# Side-chain changes in a minibinder against the UPF0122 protein FD40_GL000774

The surface covered by the binder was a largely helical face of FD40_GL000774, a UPF0122 protein from Lactobacillaceae, where leucine, isoleucine and aromatic side chains formed a nonpolar patch bordered by charged residues. All structures and binding effects described here were inferred by computation, and none was measured.

Target sequence: MKIEKNERLTQLFGFYGILLTDIQQQYFSDYYFADLSLAEIAENSSVSRQAIFDNLKRTVKLLEDYEAKLKLAAHFTQIDEGLDVVLAKLEQHELESATTEVRKIKKIIEEN

Starting sequence of the 70-residue binder: MIAILELIRKYLKSPGNPDISREIFEALKSMDPEQKERLAAVLQEMLDDPDNNLDPDERERIEELIRALQ

Folding the sequences together gives this model.
């Protein structure tokens, strides 16, 4: 049984974890943040490894479905990347270009 | 939208709190049509998911939120 760990999933959990059941949140945190194996989670919860695996796969799918609809992580990334561009332009003393980039960021916030 | 998701969680968990009810419905009212459509799709997925174990009151409250988004 294998479920790959990646930073994107923990980011999605940051946005949408509040929409998950308490058990889904607990198993996700045990696996992705506490770095427990499926076997350790199963032992701690008195259920099978298959039950933990199925729950985690379901949770990952829900997080991806919510992101497909709400796009909060994608918008946050757009804003974060835009701010890096603003900082670079300010460091280069390109005030007009930096201002243009700030206006783009504000539009992303307003439309989403 | 993150703040609205937190309000929805509180609304589902705290039945009959008039301050939470007022706050969430005012937040929904201020959303533009595209945001409303996206949030309604998420709420509908929550209703349609057999594994969510929503009780009848939670289902009714989610249905209320969907109607308010229309």

Binder helix 1 lay against target Phe15, Tyr16, Ile18 and Leu19, helix 3 crossed target Asp65, Tyr66, Lys69 and Leu70, and the following loop reached target Arg58. Each variant changed the binder and was compared with the parent sequence, the best design up to that point.

## Leu39Met/Asn52Asp

Leu39 in helix 3 only grazed target Leu70, as the loop residue Asn52 did target Thr21. Carrying both changes, the binder formed a predicted interaction that roughly matched that of the parent sequence, which was retained. The new side chains remained equally marginal, which probably explained the tolerance.

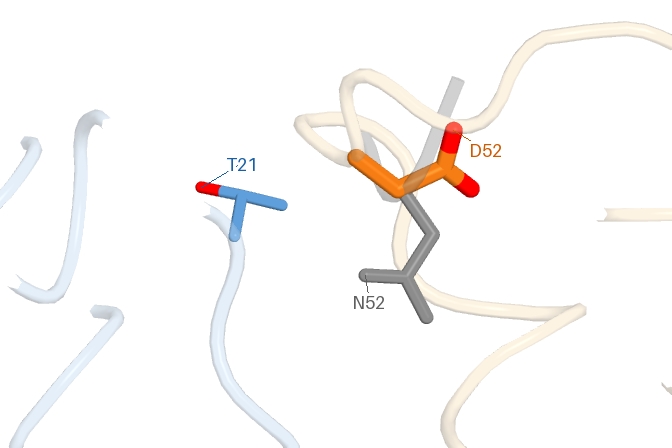
Asn52Asp beside target Thr21, with the old side chain in gray, the new one in orange and the target in blue. The close-ups each come from a single predicted structure, whose polar contacts are dashed; the text follows the consensus of the predictions, so the two can differ.

## Glu6Tyr/Arg38His/Ala41Tyr

Glu6 in helix 1 rested on target Ile18. In helix 3, Arg38 and Ala41 met target Lys69, and Arg38 hydrogen-bonded to target Asn112. The variant amounted to a downgrade in predicted binding and was dropped. His38 bonded to the backbone of target Lys69 instead, Tyr6 scarcely reached the target, and binder Val42 and Glu45 lost their contacts with that lysine, possibly because Tyr41 displaced it.

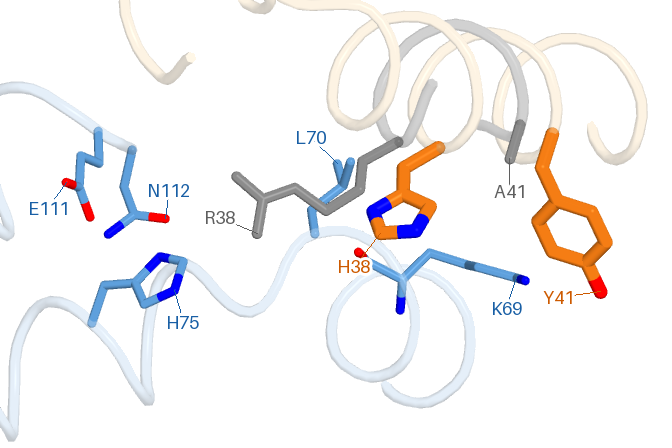
Arg38His and Ala41Tyr near target Lys69, Leu70 and Asn112.

## Met1Glu/Leu5Tyr

The N-terminal Met1 lay on target Leu70 and Leu72, while Leu5 in helix 1 sat among target Tyr16, Ile18, Leu19 and Leu70. According to the model, the pair likely diminished binding greatly, and it was discarded. No reliable arrangement of the complex emerged, although a charge and a bulky polar ring would plausibly suit this nonpolar patch poorly.

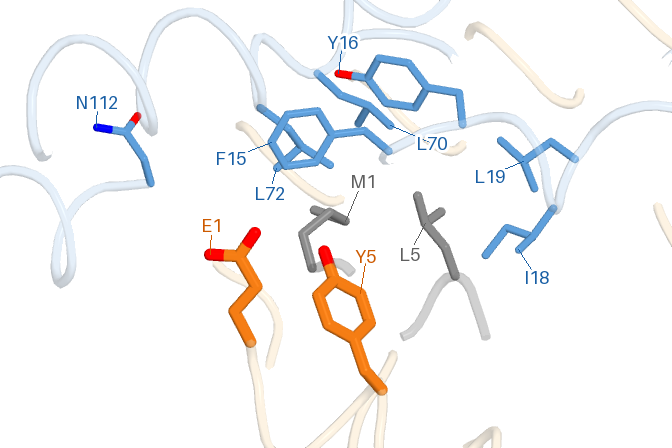
Leu5Tyr and Met1Glu laid onto the earlier design's pose, near target Tyr16, Leu19, Leu70 and Leu72.

## Ile2Tyr/Glu6Tyr

In helix 1, Ile2 contacted target Phe15 and Glu6 target Ile18. With tyrosine at both positions, the modelled interaction was about as strong as that of the parent sequence, which stayed. Tyr2 reached both target residues, whereas Tyr6 only brushed the isoleucine, suggesting peripheral positions with room for large rings.

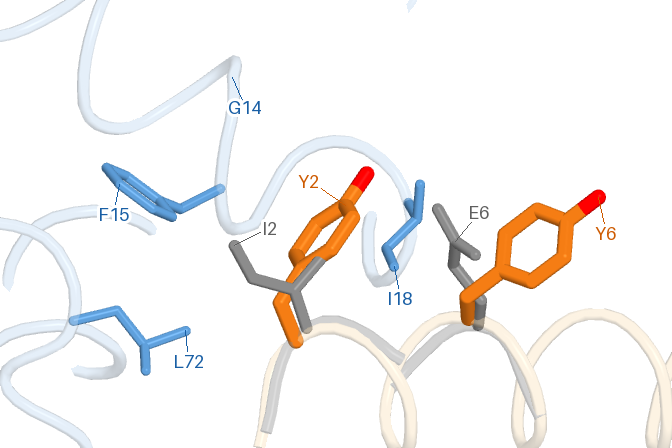
Ile2Tyr and Glu6Tyr with target Phe15 and Ile18.

## Leu39Trp/Ala41Gln/Asp51Leu

Leu39 skirted target Leu70, Ala41 met target Lys69, and the loop residue Asp51 formed a salt bridge with target Arg58. These changes represented a severe downgrade in computed binding and were rejected. The binder could not be placed with confidence, so crowding along helix 3 and removal of the charge remained only possible causes.

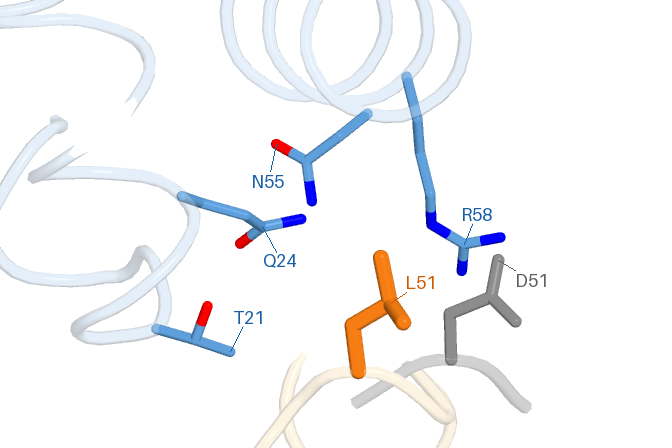
Asp51Leu near target Gln24, Asn55 and Arg58.

## Met1Leu/Ala41Asn

Met1 covered target Leu70 and Leu72, and Ala41 adjoined target Lys69. The model indicated that the variant likely bound far more weakly, and it was set aside. No trustworthy complex was available to explain so large an effect from modest substitutions.

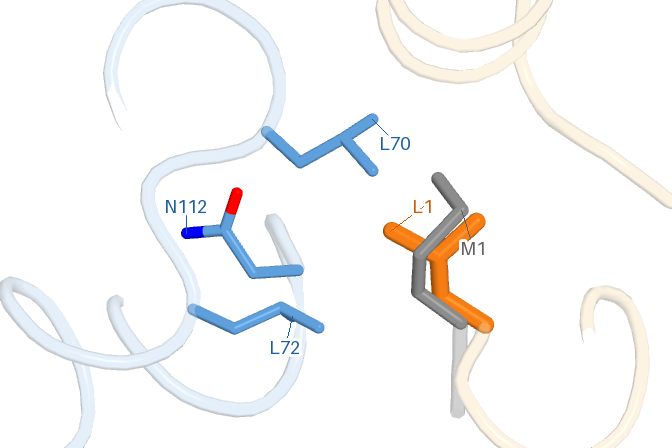
Met1Leu beside target Leu70, Leu72 and Asn112.

## Glu45Leu/Leu47Arg

Glu45 in helix 3 lay against target Asp65 and Tyr66, forming a salt bridge with target Lys69 but holding its negative charge near the aspartate. Leu47, in the same helix, had no steady target contact. Carrying both changes, the binder formed a far stronger predicted interaction and became the parent sequence.

Leu45 kept the contacts with target Asp65 and Tyr66. Binder Met46 now met target Leu19, binder Asn52 settled on target Thr21, and binder Asp49 exchanged its salt bridge with target Arg58 for a hydrogen bond to target Gln24. Relief of charge repulsion was a plausible cause, although an indirect contribution from Arg47, still without a steady contact, could not be excluded.

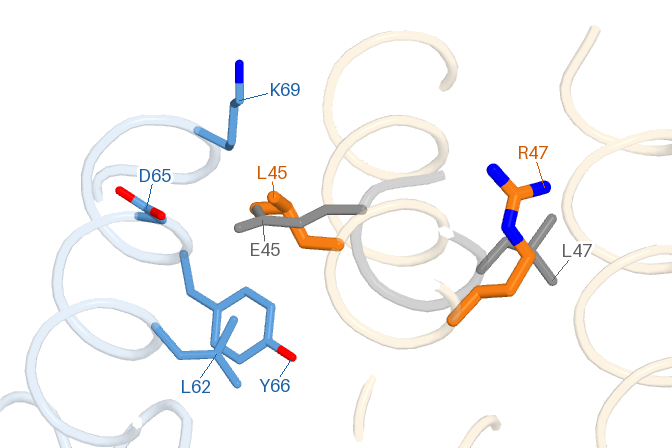
Glu45Leu and Leu47Arg with target Asp65, Tyr66 and Lys69.

## Leu5Phe/Arg38Leu/Asp49Val

Leu5 now contacted target Tyr16, Leu19 and Leu70, Arg38 leaned on target Lys69, and Asp49 bonded to target Gln24 from the loop. The set was a large downgrade in expected binding and was abandoned. Phe5 added target Ile18, Leu38 made only glancing contacts, and Val49 traded the hydrogen bond for contact with target Leu62. Binder Met1, Val42 and Asn52 each lost a contact, suggesting a shift across the interface.

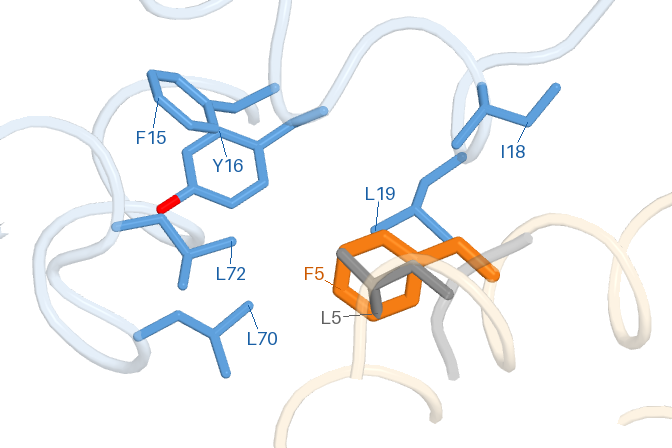
Leu5Phe among target Tyr16, Ile18, Leu19 and Leu70.

## Glu6Ile/Arg9Leu/Asp51Tyr

Glu6 grazed target Ile18, while Arg9 in helix 1 lay on that residue, hydrogen-bonded to its backbone and paired with target Asp22. Asp51 paired with target Arg58. By the model's account, the changes likely had little effect on binding, and they were not adopted. Ile6 and Leu9 rested on target Ile18, and Tyr51 on target Asn55 and Arg58, while binder Asp49 regained its salt bridge. These gains may have offset the lost polar bonds and some lost packing near the binder's N-terminus.

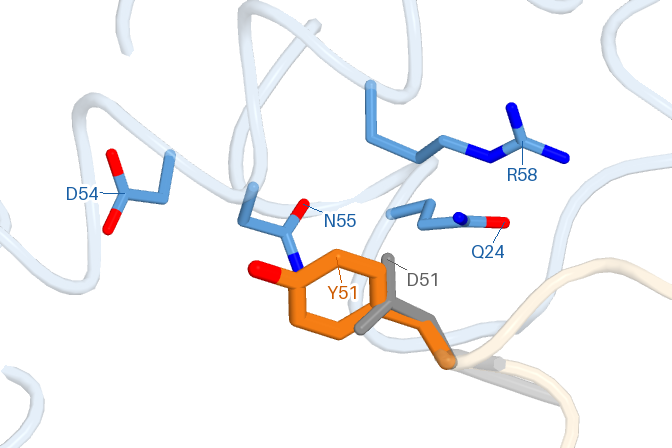
Asp51Tyr beside target Asn55 and Arg58.

## Val42Gln/Asn52His

Val42 in helix 3 nestled among target Tyr66, Lys69 and Leu70, and Asn52 touched target Thr21. With both replaced, the computed interaction was far weaker than that of the parent sequence, which stood. The binding geometry was uncertain, but a longer, polar glutamine probably fitted the valine's largely nonpolar site poorly.

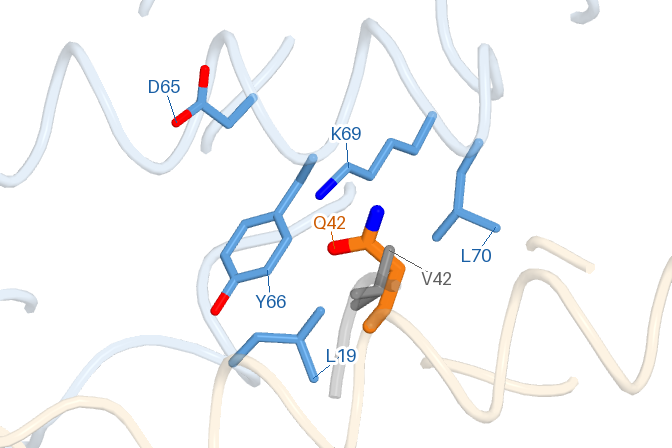
Val42Gln among target Tyr66, Lys69 and Leu70.

## Leu5Val/Leu45Trp

Leu5 engaged target Tyr16, Leu19 and Leu70, and Leu45 engaged target Asp65 and Tyr66. The pair counted as a major downgrade in predicted binding and was not kept. No dependable complex was obtained; valine may have been too short, tryptophan too large, or both.

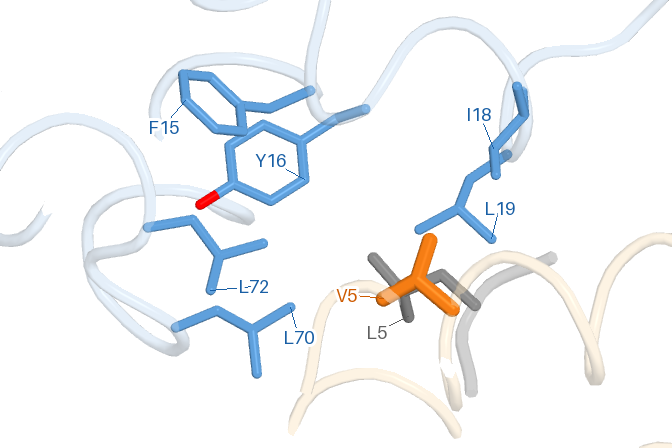
Leu5Val near target Tyr16, Leu19 and Leu70.

## Lys13Leu/Ala41Leu/Val42Pro

Lys13 in helix 1 lacked a persistent target contact, Ala41 met target Lys69, and Val42 met target Tyr66, Lys69 and Leu70. The model suggested that binding likely fell sharply, and the variant was discarded. Its placement was unresolved, but proline, lacking a backbone amide hydrogen, may have disrupted helix 3.

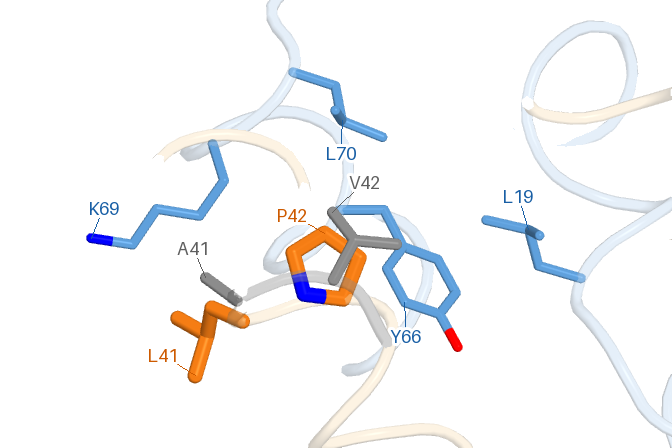
Val42Pro and Ala41Leu with target Tyr66, Lys69 and Leu70.

## Arg9Lys/Arg38Ala/Val42Asn

Arg9 held target Ile18 and Asp22, Arg38 touched target Lys69, and Val42 lay among target Tyr66, Lys69 and Leu70. Carrying these changes, the binder formed a much weaker modelled interaction and was rejected. Lys9 lacked the arginine's polar bonds, and neither Ala38 nor Asn42 sat firmly against target Lys69. Since an earlier variant had tolerated losing Arg9, the helix 3 changes seemed the likelier cause.

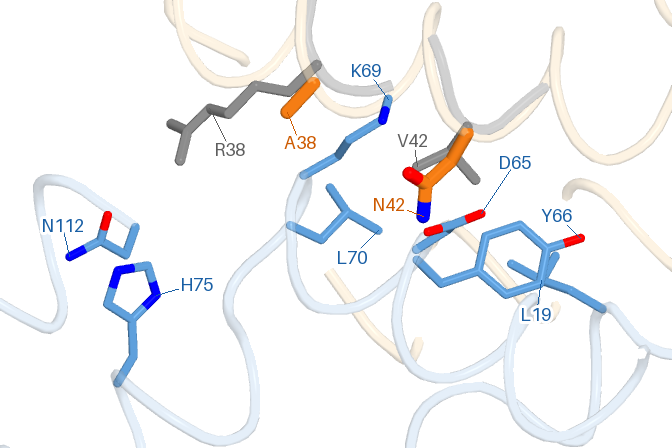
Val42Asn and Arg38Ala near target Tyr66, Lys69 and Leu70.

## Glu6Asp/Asp49Gln

Glu6 brushed target Ile18, and Asp49 hydrogen-bonded to target Gln24. The pair was a downgrade in computed binding and was dropped. Both contacts persisted, although binder Asn52 lost its hold on target Thr21. The contacts explained little, but removing a negative charge near target Arg58 may have mattered.

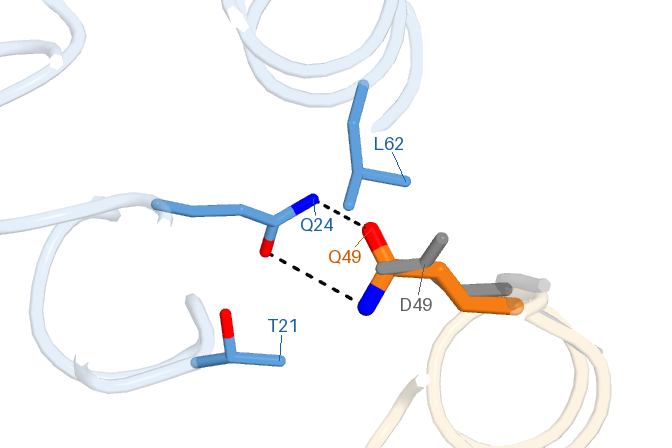
Asp49Gln with target Thr21, Gln24 and Leu62.

## Arg9Tyr/Met46Leu/Asp49Ile

Arg9 engaged target Ile18 and Asp22, Met46 in helix 3 touched target Leu19, and Asp49 bonded to target Gln24. According to the model, the changes likely weakened binding greatly, so the parent sequence remained. Leu46 preserved its contact, but Tyr9 hardly reached the target, Ile49 lay on target Leu62, and binder Asp51 and Asn52 lost their salt bridge and packing, respectively. The combined loss of polar bonds may have been responsible.

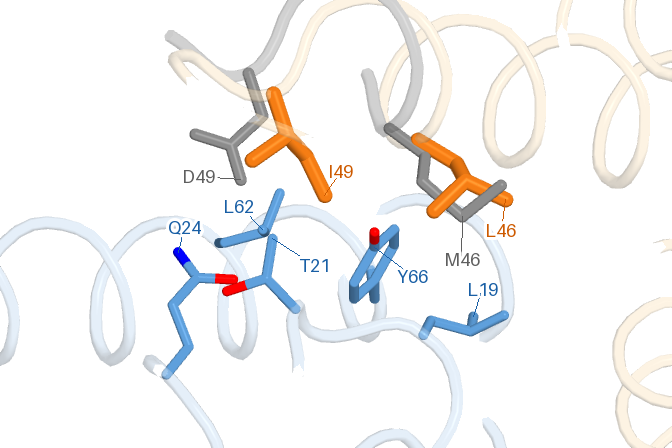
Asp49Ile and Met46Leu near target Leu19, Gln24 and Leu62.

## Ile2Ser/Leu45Ile/Asn52Ala

Ile2 rested on target Phe15, Leu45 on target Asp65 and Tyr66, and Asn52 on target Thr21. The variant was an upgrade in predicted binding and became the parent sequence. Ile45 additionally reached target Lys69, and binder Asp51 now packed against target Arg58, whereas Ser2 and Ala52 made only faint contacts. A better fit at position 45 was plausible, though no change was tested alone.

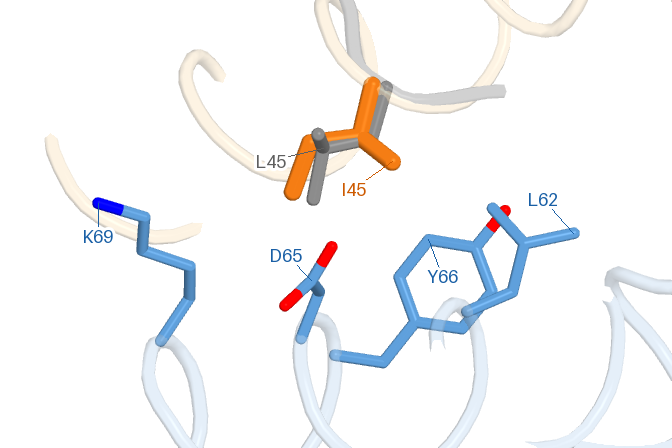
Leu45Ile among target Asp65, Tyr66 and Lys69.

## Leu43Val/Asn53Gly

Neither Leu43 in helix 3 nor Asn53 in the loop consistently touched the target. With both changed, the predicted interaction approximately matched that of the parent sequence, which was kept. The replacements also stayed off the interface, probably accounting for the result.

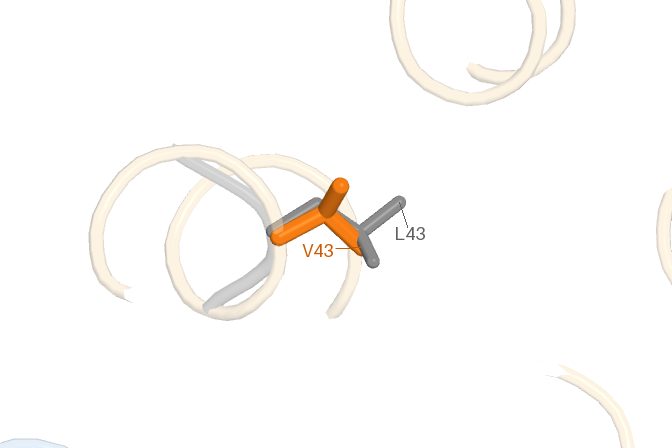
Leu43Val, with no target residue close enough to be drawn.

## The final design and the target's preferences

The best design carried Ile2Ser/Glu45Ile/Leu47Arg/Asn52Ala. It had a confidently modelled interface and was predicted to bind far better than the starting sequence.

Final sequence: MSAILELIRKYLKSPGNPDISREIFEALKSMDPEQKERLAAVLQIMRDDPDANLDPDERERIEELIRALQ

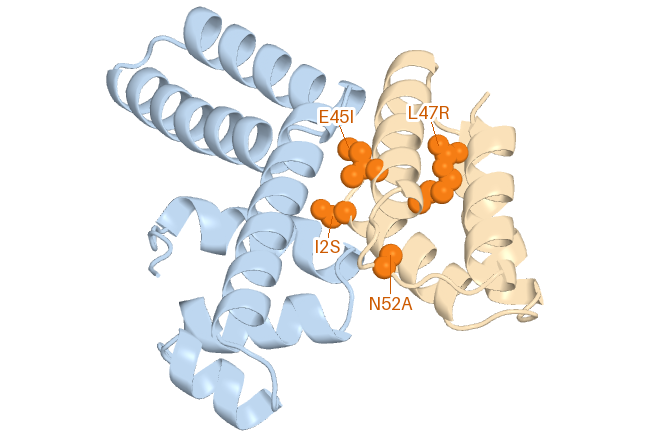
The whole final complex, with the target in pale blue, the binder in pale orange and side chains differing from the start as orange spheres.

Because changes always came in groups, preferences at single positions remained inferences. The predictions favored a nonpolar core of moderately sized side chains: binder Met1 on target Leu70 and Leu72, Leu5 among target Tyr16, Leu19 and Leu70, Val42 among target Tyr66, Lys69 and Leu70, and Met46 on target Leu19 and Tyr66. At binder position 45, beside target Asp65, they favored isoleucine or leucine over glutamate.

At the rim, they favored keeping binder Ala41 small beside target Lys69, Arg38 within reach of target Asn112, and Asp49 bonded to target Gln24. Binder Arg9 bonded to the target backbone and Asp51 paired with target Arg58, although one variant replaced both without a clear predicted cost. The predictions disfavored variants that replaced Met1, resized Leu5, enlarged Ala41, put a polar residue or proline at position 42, introduced tryptophan at position 45, or removed Arg38 or Asp49.